# A nanobody against an archaeal ACT domain

The starting design was a 112-residue nanobody whose three binding loops, CDR1, CDR2 and CDR3, all touched an ACT domain-containing protein from a Micrarchaeota archaeon. The target sequence may represent only one domain of that protein.

Target: MKELLVLAKDRIGLLADLSYILGEAGINIESISADTLGDKAVIHLIVSDDKLGEKVLEKGDFIVMSSDAIVIKVMDKPGELSKVARKLANAKISIKNVQLLTKENNIALYALRVDNAKKAANLLKEYM

Starting nanobody: EVQLVESGGGLVQAGGSLRLSCVASGIELPYHSVAWYRQPPGNERDWVATIRFATPEYADSVKGRFTVSRDNAKNTLYLQMNSLEPEDTATYYCWDDKTEIWGQGTLVTVSS

This is the structural model for those sequences.
């Protein structure tokens, strides 16, 4: 899987800038999608060279999340994150780290570092 | 070591054109926000233009007359100055946002 997960401030020109940096390195973008909440954007990229892609994006001061990270949106109310944690536990997926990225309109955006990011992403599709 | 070296300044008549260059070493220009500033005689440095990745920006006083660009293969930033006016007379500097390094400057004199 040649996936990159980029966290950035949401702004006009963001996708054009990412495309520029990857293009200068000769990296083809096979798929691109963005999720936004408040002033944050999470960019999901599938690229022809993920190692070089990570390197050049970091040279451009973009934050590239680790390959064991996933990003979810949950309702900002009691018990919602614990429902996610229980789903992961029932699937035998360990959580290494949980970070609140931002909140907007009763929705919270979390980054989860887990021991099986592919399985976790499939399990938590409804939160993505 | 990071260095920015400007060139291309000189004397030009009003209405003329001039192209400035800023050759960078120690940084890879495509991954930086880089800018042109100018310092008129006896005045402070004024922002002229910035290019960040694919996106240029210009001061109102130069919009439509100046164009910032770069040649990534040569690691060089350019400022194309058209329709020059005597008030464009200044020492022109390039500047890198990330390292906060300035070039030495190149003098542009626009005569009437």
């Amino acid at each position: 899987m040649k996936e990159l997960l980029v966290l950035a401030k949401d702004r006009i020109g963001l996708l054009a800038d990412l495309s520029y940096i990857l293009g200068e390195a000769g990296i083809n973008i096979e798929s691109i999608s963005a999720d936004t909440l408040g002033d944050k954007a999470v960019i999901h990229l599938i690229v022809s060279d993920d190692k070089l892609g990570e390197k050049v994006l970091e040279k451009g001061d973009f934050i590239v999340m680790s390959s064991d990270a996933i990003v979810i949106k949950v309702m900002d109310k009691p018990g919602e994150l614990s429902k996610v944690a229980r789903k992961l536990a029932n699937a035998k997926i360990s959580i290494k780290n949980v970070q609140l990225l931002t909140k907007e309109n009763n929705i919270a955006l979390y980054a989860l570092r887990v021991d099986n990011a592919k399985k976790a992403a499939n399990l938590l599709k409804e939160y993505m | 070591e990071v260095q920015l070296v400007e060139s291309g300044g000189g004397l030009v008549q009003a209405g003329g054109s001039l192209r400035l260059s800023c050759v960078a070493s120690g940084i890879e220009l495509p991954y930086h926000s880089v800018a042109w500033y100018r310092q008129p005689p006896g005045n402070e440095r004024d922002w002229v233009a910035t290019i960040r990745f694919a996106t240029p920006e210009y001061a109102d006083s130069v919009k439509g007359r100046f164009t910032v660009s770069r040649d990534n293969a040569k690691n060089t930033l350019y400022l194309q100055m058209n329709s020059l006016e005597p008030e464009d007379t200044a020492t022109y500097y390039c500047w890198d946002d990330k390292t906060e390094i300035w070039g030495q400057g190149t003098l542009v004199t626009v005569s009437s």

Numbering runs sequentially along each chain rather than by an antibody scheme. All structures and binding outcomes here were predicted, with no affinity measurements behind them.

In CDR1, the binder's E28 formed a salt bridge with target K59, and its Y31 lay against target I21, V56 and K59. In CDR2, F53 rested on target D17, Y20, I21, G60 and F62, A54 touched target Y20, and R52 sat near target R11. Framework residues R70 and N72 both hydrogen-bonded to target Y20, with R70 also packing against it and N72 also bonding to target E24. From CDR3, K98 hydrogen-bonded to the backbone of target K59 and paired with target D61.

Each new design was made from, and compared with, the best so far, called the parent.

## CDR1 and the helical surface

The first design combined E to Y at position 28 with A to G at position 54, and was predicted to be a weaker binder. It could not be placed reliably on the target. Tyrosine lacks the charge that paired with target K59, and glycine lacks the methyl group that touched target Y20, so either substitution could have been responsible. Neither was kept.

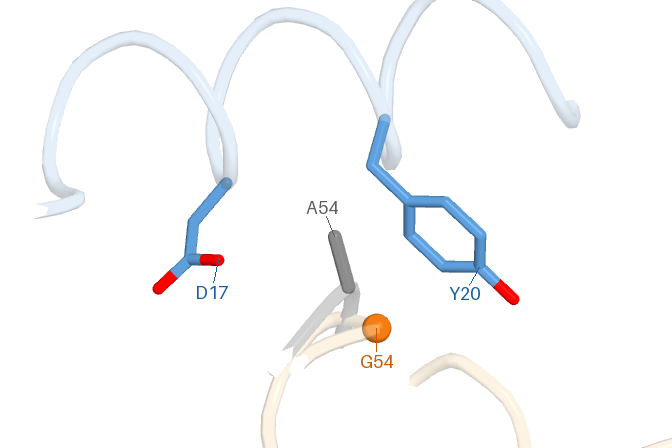
A to G at position 54 near target D17 and Y20, overlaid on the parent's pose, with the old side chain gray, the new one orange and target residues blue. In every panel, a dashed line is a polar contact in that particular model; the text goes by what most predictions agree on, which may be fewer bonds.

Changing Y to I at position 31 was predicted to impair binding. The tyrosine had spanned target I21, V56 and K59, whereas the isoleucine design found no dependable orientation. Hydrophobicity alone was apparently insufficient here, perhaps because a short, branched side chain cannot cover the same surface as a ring. The tyrosine stayed.

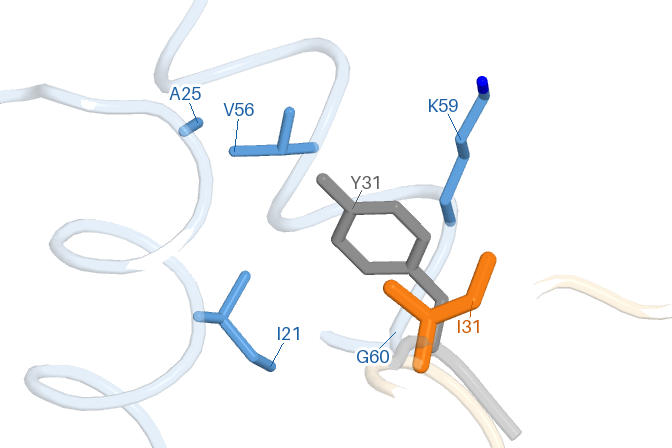
Y to I at position 31, with target I21, A25, V56, K59 and G60.

With P to L at position 30, predicted binding was stronger. Proline had only grazed target Y20 and E24, while leucine settled against both. Its longer nonpolar side chain probably covered this helix face more fully. Although the binder's Y31 lost its packing with target I21, and R70 its packing with target Y20, this design became the parent.

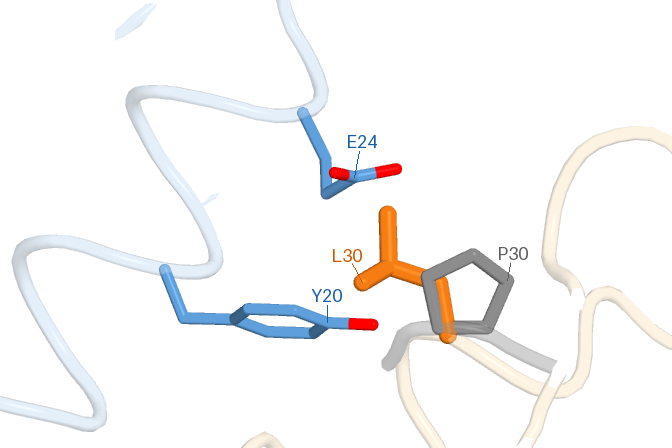
P to L at position 30, with target Y20 and E24.

## CDR2 and the neighboring hydrophobic patch

Substituting R to F at position 52, in CDR2, left predicted binding about the same. The arginine had placed a positive charge near that of target R11, and phenylalanine removed it but only brushed target R11 and D17. The binder's F53 gained target Y20 and lost F62, while its T55 lost a hydrogen bond to target D17 present in the parent. These losses may have offset any electrostatic relief, and the parent was retained.

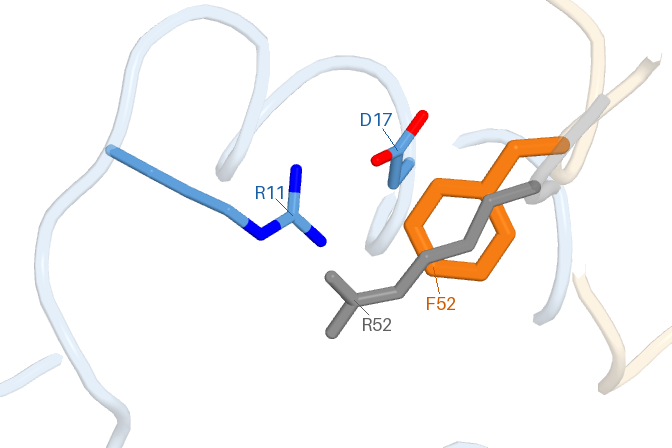
R to F at position 52, with target R11 and D17.

A design with Y to M at position 31 and A to G at position 54 was a far poorer predicted binder. In the parent, Y31 had covered target V56, K59 and G60, while A54 touched target Y20 and made a backbone hydrogen bond to target D17. No reliable complex emerged. Losing the ring and loosening CDR2 with glycine were both plausible causes, and the pair was dropped.

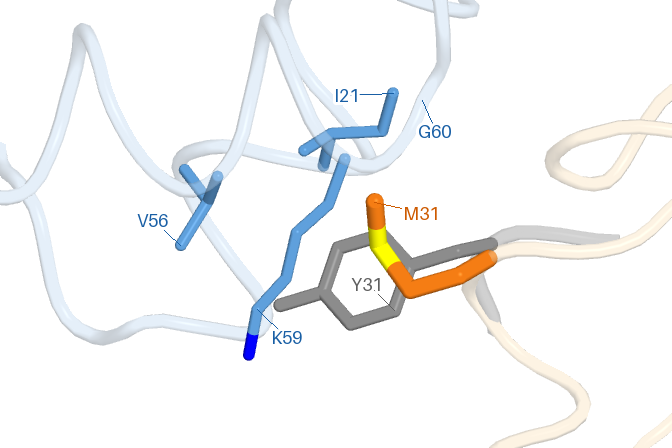
Y to M at position 31, overlaid on the parent's pose, with target I21, V56, K59 and G60.

The substitution F to Y at position 53 made little difference to predicted binding. The ring still lay on target D17 and I21, but gave up packing with G60 and F62 for contact with Y20 and a hydrogen bond to the G60 backbone. Elsewhere, binder T55 lost its hydrogen bond to target D17, and binder R70 its bond to target Y20. The exchange seemed roughly even and was not adopted.

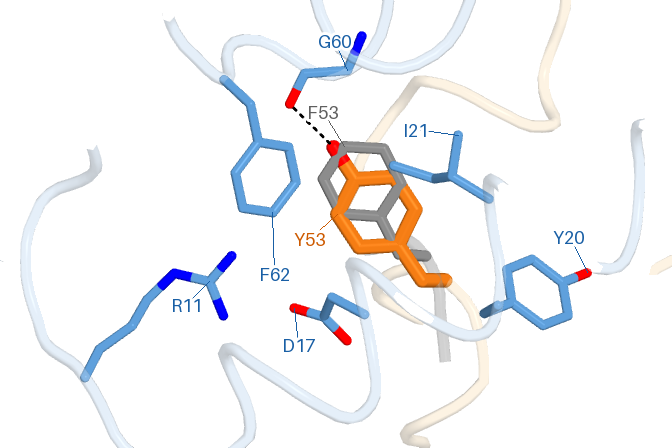
F to Y at position 53, with target R11, D17, Y20, I21, G60 and F62.

Next came R to Q at position 52, which was predicted to improve binding. Glutamine made no persistent contact, but the like-charge pairing with target R11 disappeared and the binder's F53 picked up target Y20. Since phenylalanine had also removed the charge without benefit, the likely advantage was neutrality in a flexible, polar side chain that suited these charged surroundings. Q52 was carried forward.

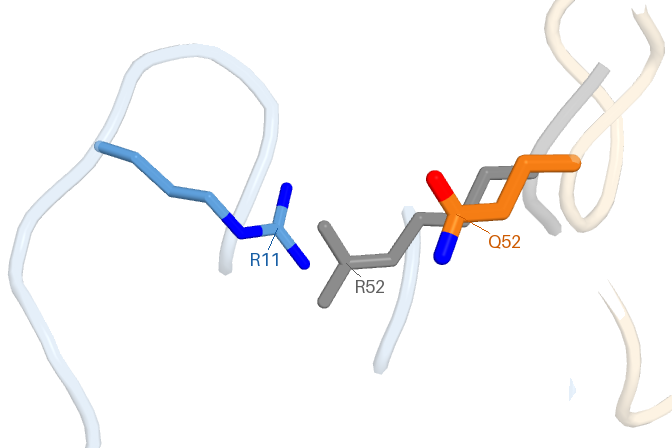
R to Q at position 52, with target R11.

## The contacts around target D17, K59 and D61

Together, P to L at position 56 and K to R at position 98 gave a design expected to be a stronger binder. Binder position 56 had no lasting target contact before or after. In CDR3, arginine kept lysine's hydrogen bond to the target K59 backbone and packed against target D61, where lysine had formed a salt bridge. Binder A54 and T55 gained backbone hydrogen bonds to target D17, while F53 lost target Y20. Removing proline may have let CDR2 settle, but the two effects could not be separated. Both substitutions entered the parent.

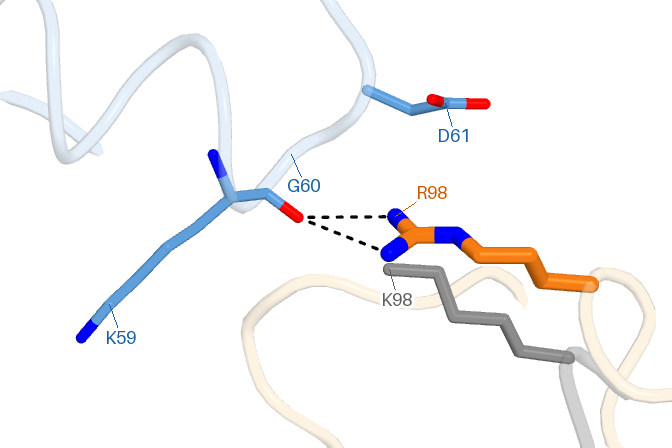
K to R at position 98, with target K59, G60 and D61.

Predicted binding was much weaker with F to Y at position 53 plus T to Y at position 55. Y53 again reached target Y20 and the G60 backbone, but Y55 kept neither the side-chain nor the backbone hydrogen bond that threonine had made to target D17. Binder A54 also lost its bond to target D17, and N72 its bond to target Y20. Because Y53 alone had been neutral in an earlier parent, the bulky ring at 55 was the likelier cause. The pair was discarded.

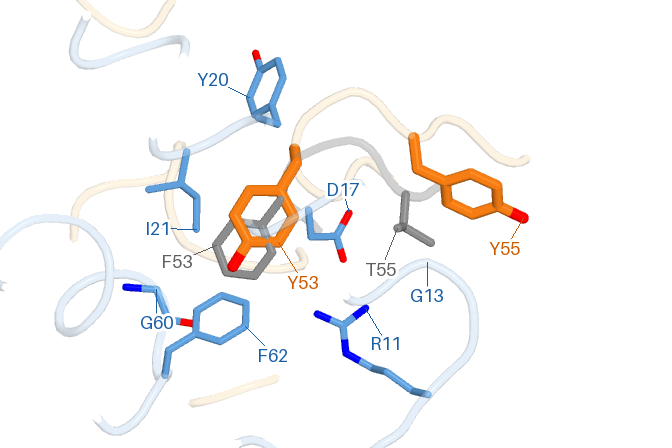
F to Y at position 53 and T to Y at position 55, with target R11, G13, D17, Y20, I21, G60 and F62.

Pairing Y to D at position 31 with F to Y at position 53 was predicted to impair binding severely. The parent's Y31 had rested on target K59 and G60, and its F53 on target D17, I21, G60 and F62, but the new design had no trustworthy placement. A short, charged aspartate probably replaced the ring poorly, although it was never tested alone. The parent stood.

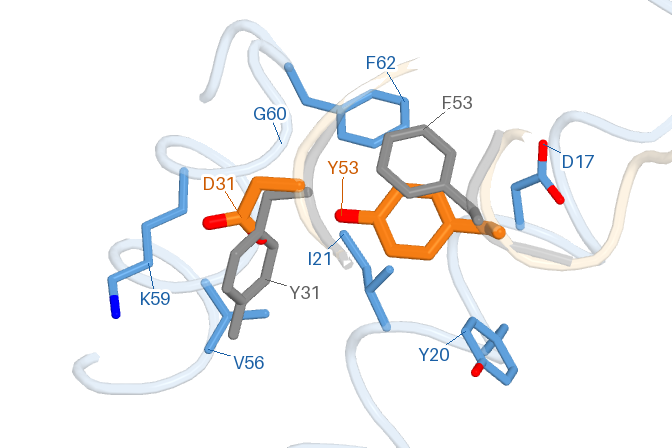
Y to D at position 31 and F to Y at position 53, overlaid on the parent's pose, with target D17, Y20, I21, V56, K59, G60 and F62.

The design carrying E to D at position 28 and Y to Q at position 31 was expected to be a far weaker binder. Its position on the target was uncertain. Both original residues had engaged target K59: the shorter acid may have struggled to reach its charge, and glutamine offered no ring to lie along it. Neither substitution was retained.

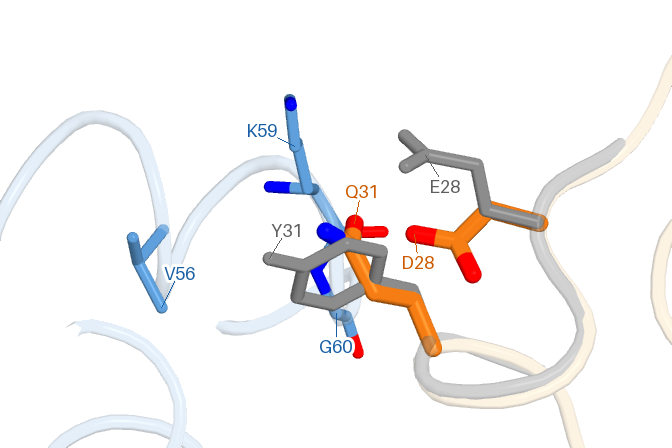
E to D at position 28 and Y to Q at position 31, overlaid on the parent's pose, with target V56, K59 and G60.

With Q to Y at position 52 and R to Y at position 98, predicted binding was much weaker. Q52 had only skimmed target R11 and D17, whereas R98 had engaged target D61 and the K59 backbone. No convincing complex was found, so crowding at 52 could not be distinguished from losing the arginine. Both were set aside.

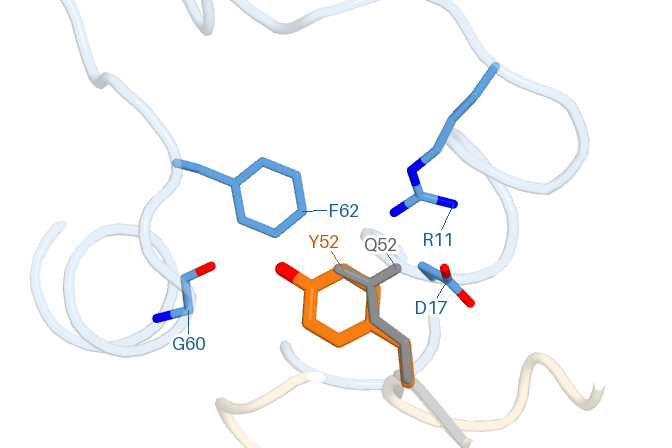
Q to Y at position 52, overlaid on the parent's pose, with target R11, D17, G60 and F62.

On its own, R to T at position 98 produced a poorer predicted binder. Threonine held on to neither the target K59 backbone nor D61, probably because it lacked the reach and positive charge of lysine and arginine. R98 remained.

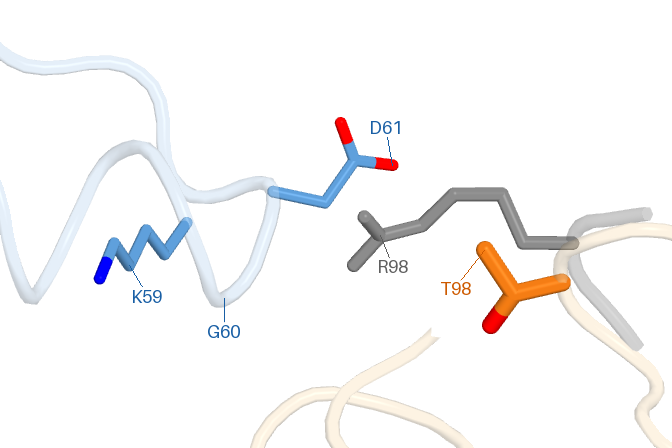
R to T at position 98, with target K59, G60 and D61.

## The rim and center of the interface

Changing V to T at position 34, in CDR1, left predicted binding essentially unchanged. The two side chains are similar in shape, and neither made sustained contact with the target. The parent kept its valine.

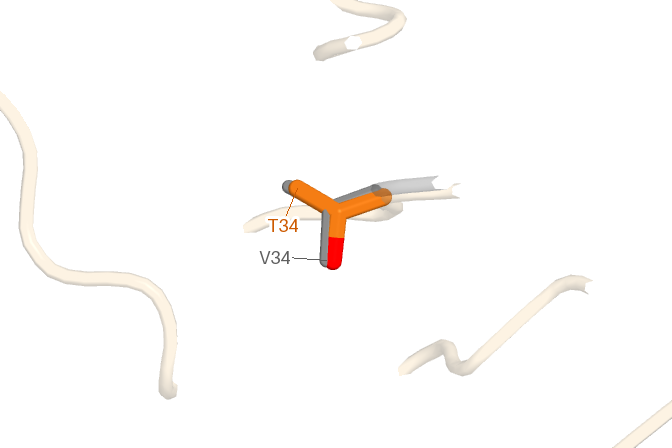
V to T at position 34, with no target residue close enough to be drawn.

The combination of F to I at position 53 and E to Y at position 57 was predicted to improve binding. Isoleucine kept contact with target D17 and I21 but gave up G60 and F62. Y57 lightly touched target R11 and I12, where glutamate had made no regular contact. Meanwhile, binder Y31 regained target I21 and Q52 packed against target R11. The smaller side chain at 53 may have let its neighbors move closer, though Y57 could also have contributed. This design became the parent.

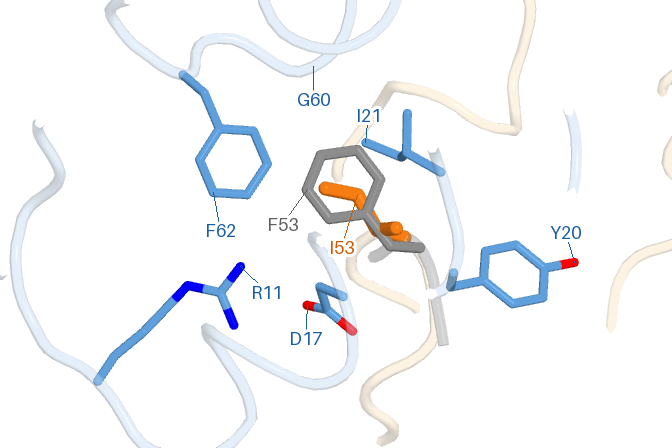
F to I at position 53, with target R11, D17, Y20, I21, G60 and F62.

Predicted binding was weaker after R to E at position 98. In this parent, arginine formed a salt bridge with target D61 as well as its hydrogen bond to the K59 backbone, and glutamate made neither. A negative side chain suits neither an aspartate nor a backbone carbonyl, so this result agreed with the threonine design. Arginine was kept.

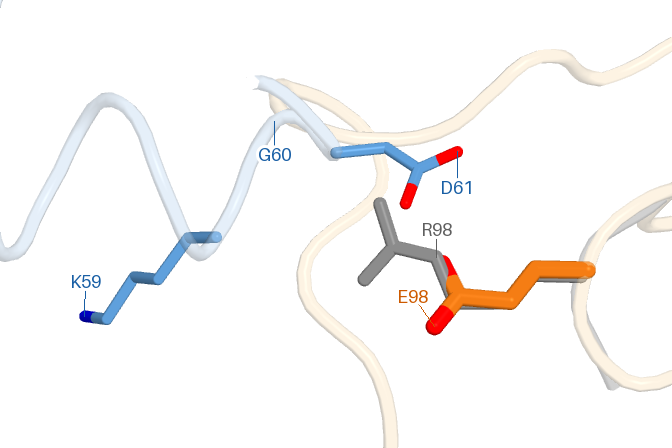
R to E at position 98, with target K59, G60 and D61.

A design with I to V at position 53 and T to S at position 55 was expected to be a weaker binder. Valine still touched target D17 and I21 and added Y20. Serine kept the side-chain hydrogen bond to target D17, but the backbone bond was lost. Trimming both side chains may have shifted the loop, though neither substitution was tested alone. The parent was unchanged.

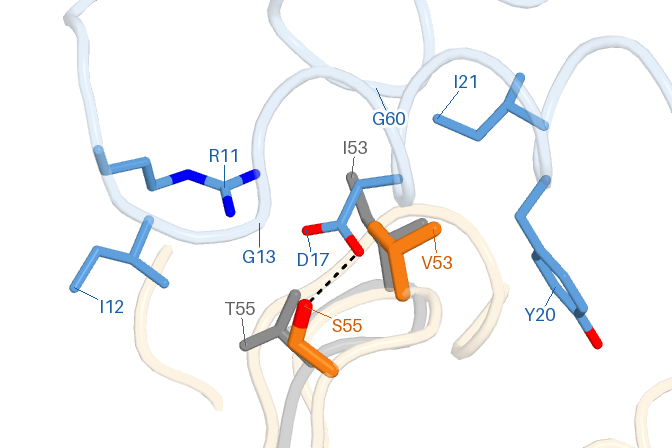
I to V at position 53 and T to S at position 55, with target R11, I12, G13, D17, Y20, I21 and G60.

## What this target wants from a binder

The best design carried L30, Q52, I53, L56, Y57 and R98 in place of the starting residues. It was a far better predicted binder than the start, and its modelled interface was moderately confident.

Final nanobody: EVQLVESGGGLVQAGGSLRLSCVASGIELLYHSVAWYRQPPGNERDWVATIQIATLYYADSVKGRFTVSRDNAKNTLYLQMNSLEPEDTATYYCWDDRTEIWGQGTLVTVSS

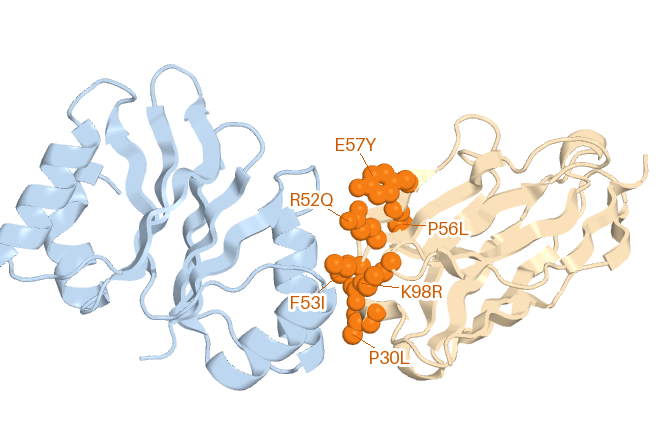
The final complex, with the target pale blue, the binder pale orange and side chains that differ from the start as orange spheres.

The predictions favored nonpolar cover for the target's helices: leucine at binder position 30 against target Y20 and E24, tyrosine at 31 across target I21, V56, K59 and G60, and a hydrophobic residue at 53, not necessarily aromatic, on target D17 and I21.

Around these, they favored matched polar contacts: a long, positive side chain at 98 for target D61 and the K59 backbone, and neutral glutamine at 52 beside target R11. The best design also retained E28 for target K59, A54 and T55 for hydrogen bonds to target D17, and framework R70 and N72 for the helix bearing target Y20 and E24, though none of these was changed alone.

The predictions argued most directly against arginine at 52, a short or acidic residue at 98, and giving up the tyrosine at 31. With less certainty, because the substitutions came in pairs, they also disfavored replacing E28, putting glycine at 54 or placing a bulky ring at 55.